The site on the TusA-related sulfurtransferase from Clostridium gasigenes posed a mixed chemical problem: hydrophobic side chains lay among acidic and basic ones, spread over helix, strand and loops. The binder, an antibody Fv, had to cover the nonpolar surface without leaving charges unpaired. All structures and binding effects here were computed estimates that would need experimental confirmation.

Target sequence: MILIDGRGLSCPQPVVLTKKGLVEDKKGIDILVDCNTAKQNIIRYCEGVGYKVTIESKDEDILLKIRK

Starting design: VH: QVQLVESGGGVVQPGRSLRLSCAASGFTFDVSDDHWVRQAPGKGLEWVAVIIKDEDIKYYADSVKGRFTISRDNSKNTLYLQMNSLRAEDTAVYYCARLEIPLKPDEPWRMIWGQGTMVTVSS VL: DIQMTQSPSTLSASVGDRVTITCRASQSIRLSLAWYQQKPGKAPKLLIYKASSLVSGVPLRFSGSGSGTEFTLTISSLQPDDFATYYCQQLDTPYTFGQGTKVEIK

Binder residues carry H: for the heavy chain or L: for the light chain, and target residues have no prefix. Numbering runs sequentially along each chain. The baseline was the best design at each step.

Step 1 introduced L:K50E in CDR-L2, which produced weaker predicted binding. The lysine had formed a salt bridge with D5 on a target strand, whereas the variant could not be placed reliably. Glutamate probably turned that attraction into repulsion.

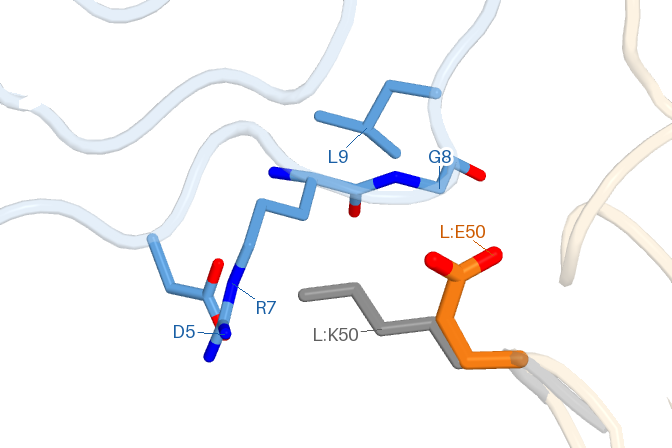
L:K50E, laid onto the earlier design's pose, is shown near D5, R7, G8 and L9, with the old side chain gray, the new one orange and target residues blue. In every panel, a dashed line is a polar contact in that particular model; the discussion ignores those that don't recur across predictions.

In step 2, the modeled complex suggested that L:S32I in CDR-L1 loosened binding. Serine had rested against G8 in a target loop, and the isoleucine variant had no dependable pose. Glycine lets a partner approach its backbone closely, which may have left no room for a branched side chain.

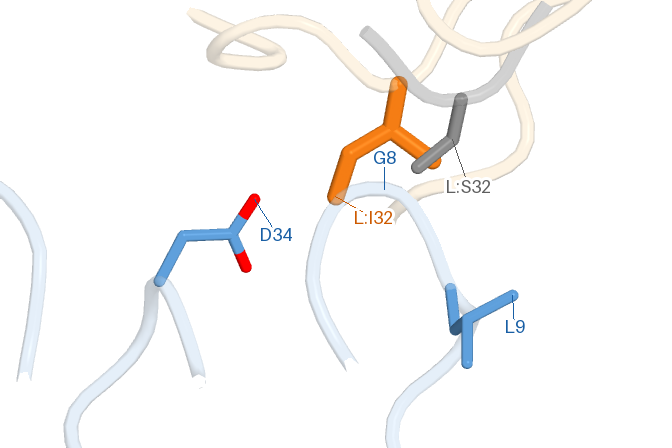
L:S32I is shown with target G8, L9 and D34.

After H:D33Y in step 3, the binder showed a predicted loss in affinity. This CDR-H1 aspartate had hydrogen-bonded to Q13 on the target helix. With tyrosine the binding mode became uncertain, perhaps because the large ring could not reproduce a short polar contact.

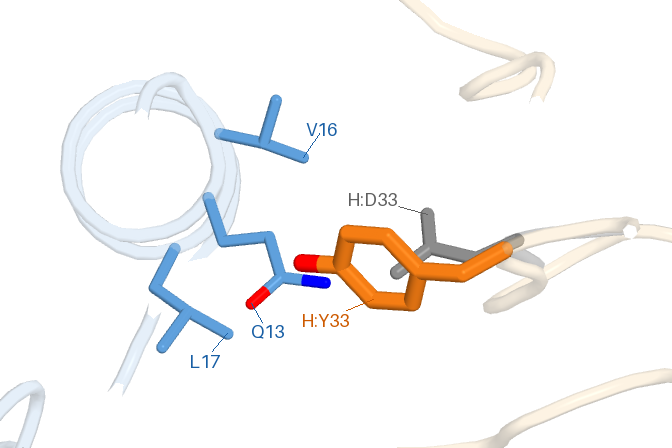
H:D33Y is shown with target Q13, V16 and L17.

When H:P105I was applied to CDR-H3 in step 4, computed binding went up. Proline had only grazed L3 and D5, while isoleucine lay against both and formed a backbone-to-backbone hydrogen bond with L3. Proline lacks an amide hydrogen, so replacing it plausibly helped the loop pair with the strand while adding nonpolar contact. The substitution entered the baseline.

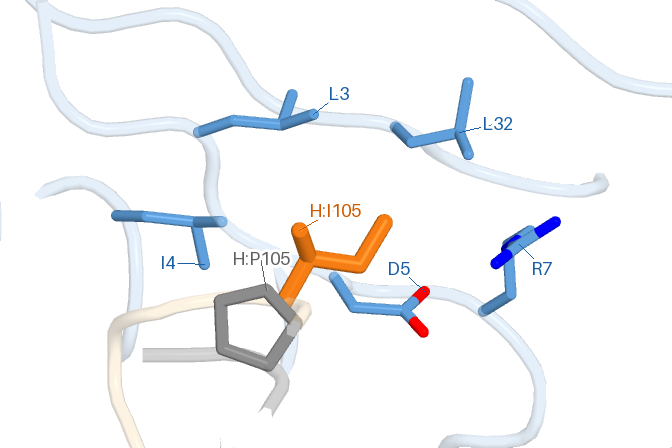
H:P105I is shown with target L3, I4, D5, R7 and L32.

In step 5, the neighboring H:K104Q gave a firmer predicted hold than the baseline and was retained. Lysine had brushed I2 and L3, and glutamine made similarly faint contact with M1, I2 and L3. These contacts did not explain the gain.

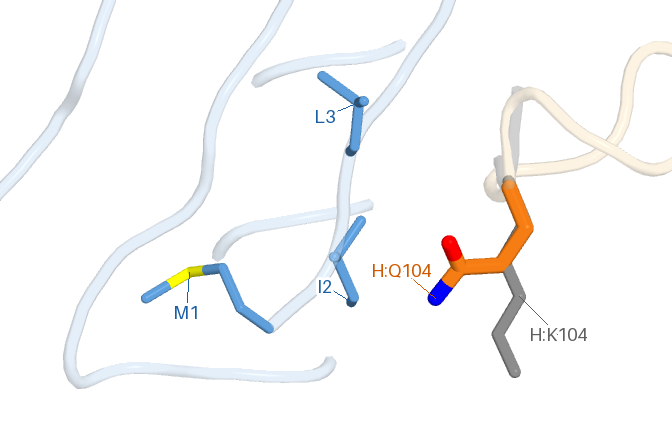
H:K104Q is shown with target M1, I2 and L3.

H:I52Y, in step 6, seemed to diminish modeled affinity. The CDR-H2 isoleucine had sat against Q13 and V16. Tyrosine contacted P12 and Q13 and hydrogen-bonded to S10, but the salt bridge between H:D54 and K20 disappeared. The larger ring may have shifted the loop at a cost its hydrogen bond did not repay.

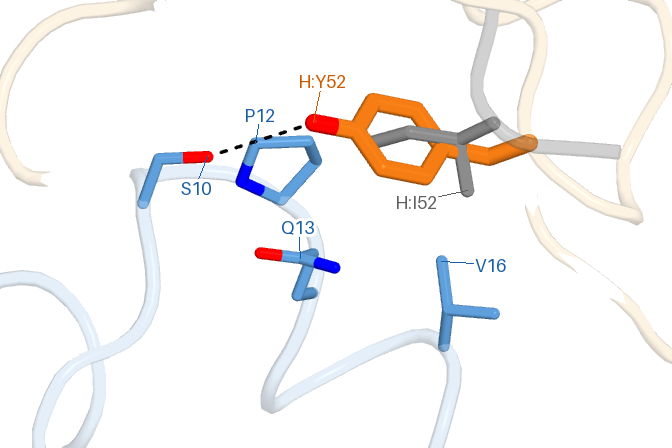
H:I52Y is shown with target S10, P12, Q13 and V16.

Step 7 made H:L103I in CDR-H3, and the result was weaker computed binding. Leucine had nestled against I4, K20 and G21, between strand and helix. Isoleucine kept those contacts and reached E24. Elsewhere, L:K50 gained hydrogen bonds to the D5 and R7 backbone, while L:R30 lost its bond to the D34 backbone. The contacts offered no clear cause for the decline.

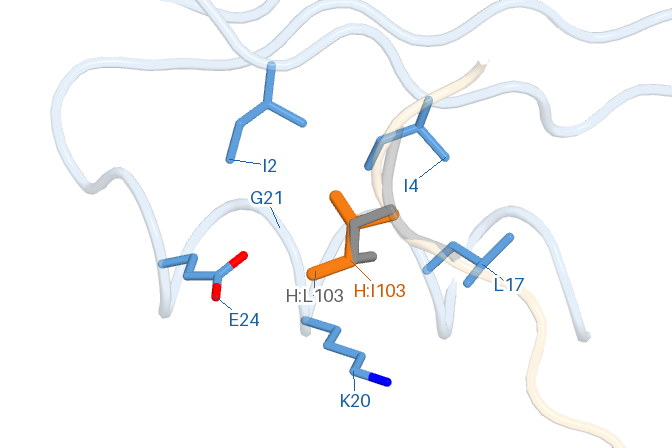
H:L103I is shown with target I2, I4, L17, K20, G21 and E24.

The model for step 8 suggested that H:L103V also loosened binding. Valine retained I4 and K20 but exchanged G21 for I2. H:I52 moved from Q13 to P12, H:I101 lost contact with L9, and L:K50 gained a hydrogen bond to the D5 backbone. Both replacements branch at the β-carbon, so leucine's more distant branch may have fitted this spot better.

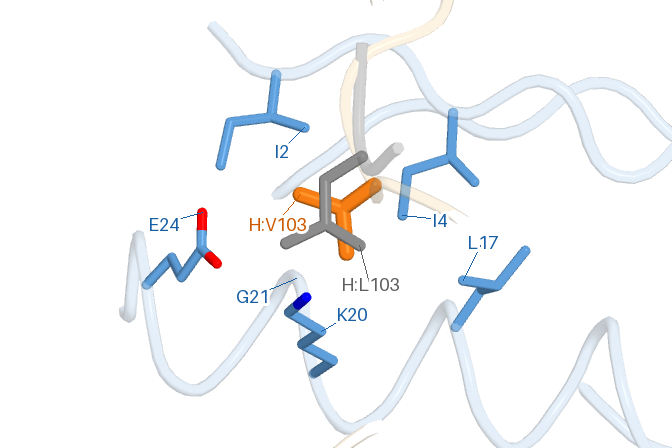
H:L103V is shown with target I2, I4, L17, K20, G21 and E24.

After H:I105T in step 9, the binder showed a large predicted loss in affinity. Isoleucine had hydrogen-bonded to the L3 backbone and covered L3 and D5, but the threonine variant had no reliable placement. Since threonine also has an amide hydrogen, the nonpolar bulk of isoleucine probably mattered as well.

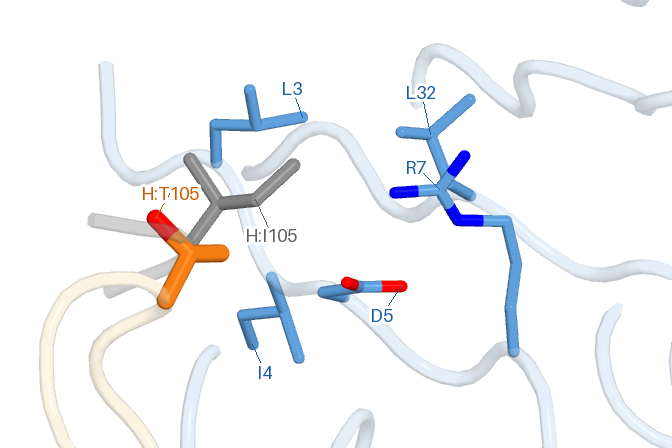
H:I105T is shown with target L3, I4, D5, R7 and L32.

When L:S32D was applied in step 10, computed binding fell sharply. Serine's contact with G8 gave way to an unresolved pose. Like isoleucine, aspartate may have been too large here, and it would also have brought a charge against the loop backbone, near the acidic D34.

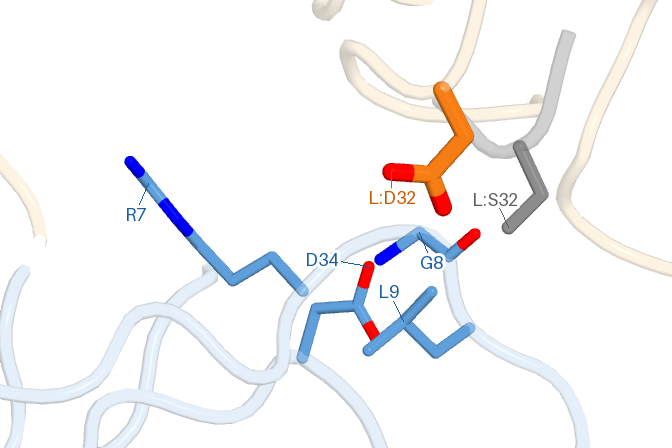
L:S32D is shown with target R7, G8, L9 and D34.

In step 11, the H:I52K variant's predicted hold was far looser than the baseline's. Isoleucine had lain against Q13 and V16, and no trustworthy complex emerged with lysine. This uncharged patch apparently suited a compact hydrophobic residue better than a long cation or an aromatic ring.

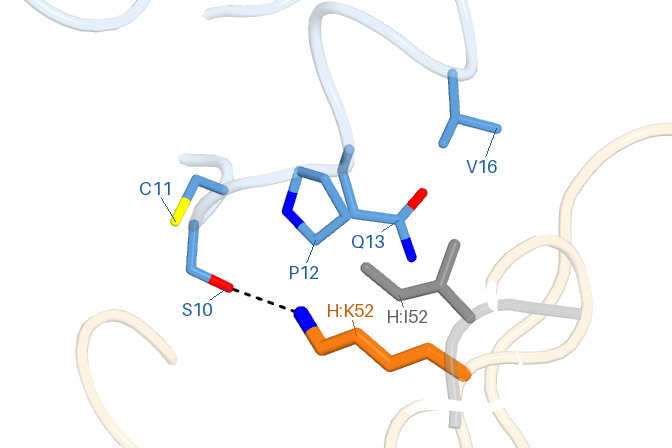
H:I52K is shown with target S10, C11, P12, Q13 and V16.

L:D92E, in step 12, seemed to leave modeled affinity about intact, and the baseline stood. The CDR-L3 aspartate had skimmed S10 and C11, and glutamate skimmed only S10. H:I52 gained contact with P12 and L:L91 a backbone hydrogen bond to S10, while H:I101 lost L9. So peripheral a position probably had room for the extra methylene.

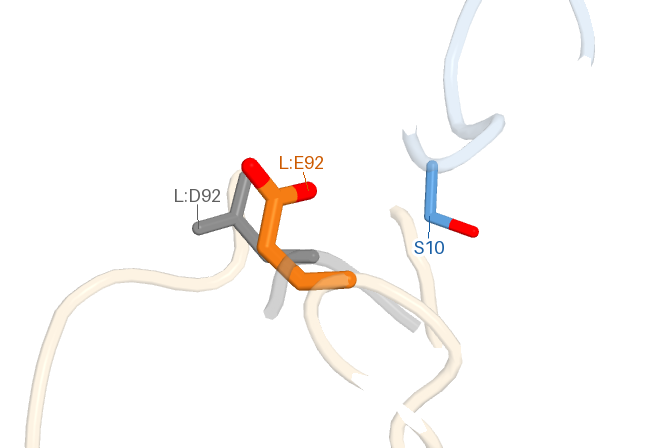
L:D92E is shown with target S10.

Step 13 introduced L:L31I in CDR-L1, which produced tighter predicted binding and was carried forward. Leucine had made no consistent target contact, whereas isoleucine settled against G8. L:K50 gained a hydrogen bond to the D5 backbone, although H:I101 lost L9 and L:R30 lost its bond to the D34 backbone. Earlier branching may have put nonpolar surface within reach of the glycine.

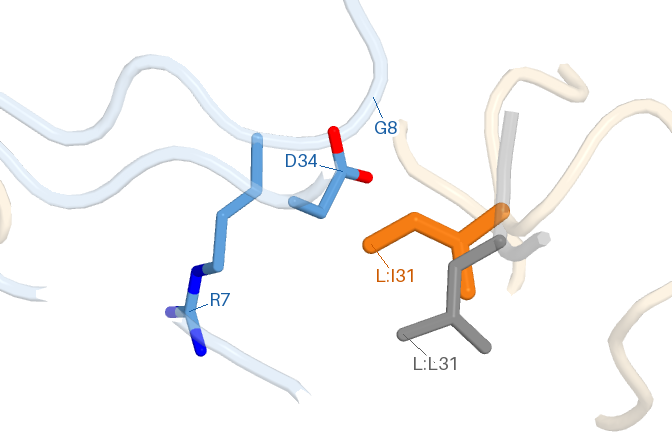
L:L31I is shown with target R7, G8 and D34.

Step 14 applied H:I52Y to the updated baseline, and the modeled complex suggested looser binding. Isoleucine's contact with V16 was replaced by a tyrosine contact with Q13. H:I101 regained L9, but L:K50 lost its bond to the D5 backbone. As in step 6, tyrosine gave up V16, consistent with a poorer fit against the helix.

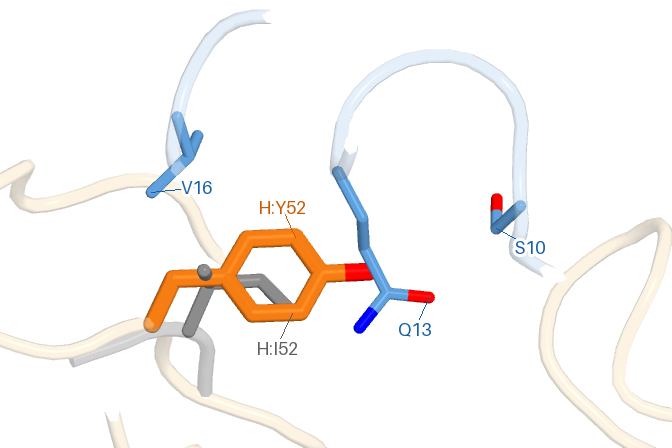
H:I52Y is shown with target S10, Q13 and V16.

After H:D56G, H:Q104R and L:S32A together in step 15, the binder showed a predicted gain in affinity, and all three were kept. Neither residue at H:56 in CDR-H2 engaged the target steadily. At H:104, glutamine's hydrogen bond to the L3 backbone gave way to arginine lying against I2 and forming a salt bridge with E24. At L:32, alanine kept the G8 contact without serine's hydrogen bond to that backbone, and L:K50 lost its bond to the D5 backbone. The new charge pair and the small alanine were plausible contributors, but no substitution was tested alone.

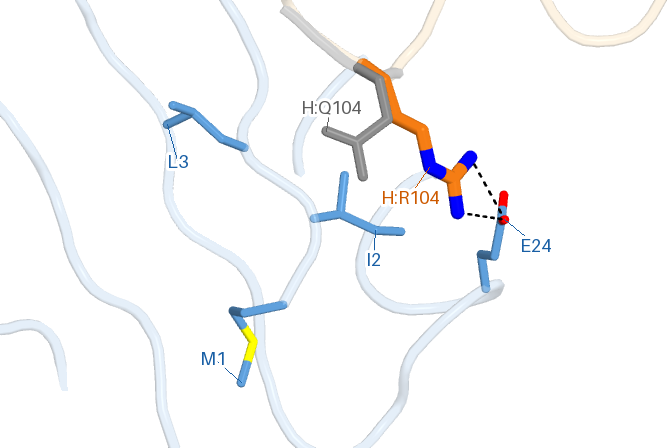
H:Q104R is shown with target M1, I2, L3 and E24.

When H:I52Y, H:D54E and L:D92L were applied together in step 16, computed binding went down. Tyrosine kept isoleucine's Q13 contact and added P12 and a hydrogen bond to S10. Glutamate at H:54 preserved the K20 salt bridge and also lay against V16 and K20, while leucine at L:92 only brushed S10. H:V31 gained V16 and L17, and H:I101 gained L9. However, H:K53 lost its Q13 hydrogen bond and V16 contact, and L:R30 its bond to the L9 backbone. Tyrosine's earlier results made it a suspect, though the effects could not be separated.

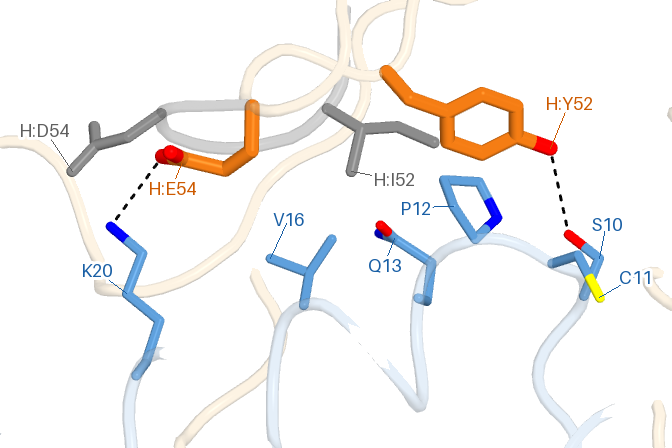
H:I52Y and H:D54E are shown with target S10, C11, P12, Q13, V16 and K20.

The best design was therefore that of step 15, carrying H:D56G, H:K104R, H:P105I, L:L31I and L:S32A relative to the start. It was predicted to bind far better than the starting design, with a confidently modeled interface.

Final design: VH: QVQLVESGGGVVQPGRSLRLSCAASGFTFDVSDDHWVRQAPGKGLEWVAVIIKDEGIKYYADSVKGRFTISRDNSKNTLYLQMNSLRAEDTAVYYCARLEIPLRIDEPWRMIWGQGTMVTVSS VL: DIQMTQSPSTLSASVGDRVTITCRASQSIRIALAWYQQKPGKAPKLLIYKASSLVSGVPLRFSGSGSGTEFTLTISSLQPDDFATYYCQQLDTPYTFGQGTKVEIK

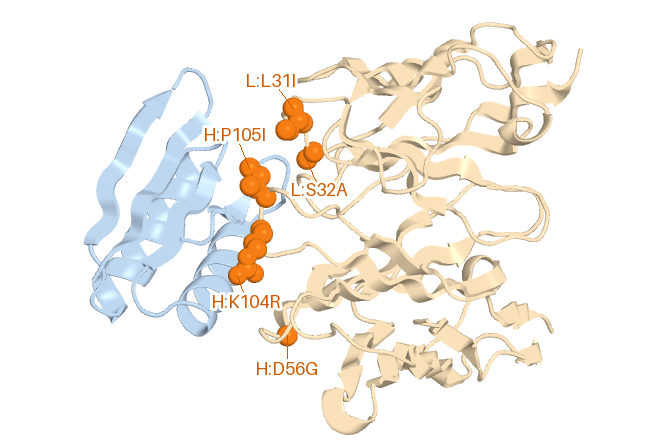
The whole final complex is shown with the target pale blue, the binder pale orange and side chains that differ from the start as orange spheres.

Overall, the predictions favored a hydrophobic CDR-H3, with H:I105 paired to the strand at L3 and H:L103 against L17, K20 and G21. At the G8 loop they favored isoleucine at L:31 beside a small, uncharged residue at L:32. Near the helix they preferred compact, nonpolar H:I52 and the short H:D33 bonded to Q13, and opposite D5 the positive L:K50.

The final model also paired H:R104 with E24, H:D54 with K20, H:E55 with K19 and L:R30 with D34. H:W109 covered L9, H:Y59 covered P12, H:K53 bonded to Q13, and L:L91 and L:Y95 bonded to S10, although none of these contributions was isolated. The predictions disfavored an acid at L:50, bulk or negative charge at L:32, tyrosine at H:33, tyrosine or lysine at H:52, β-branching at H:103, and proline or threonine at H:105.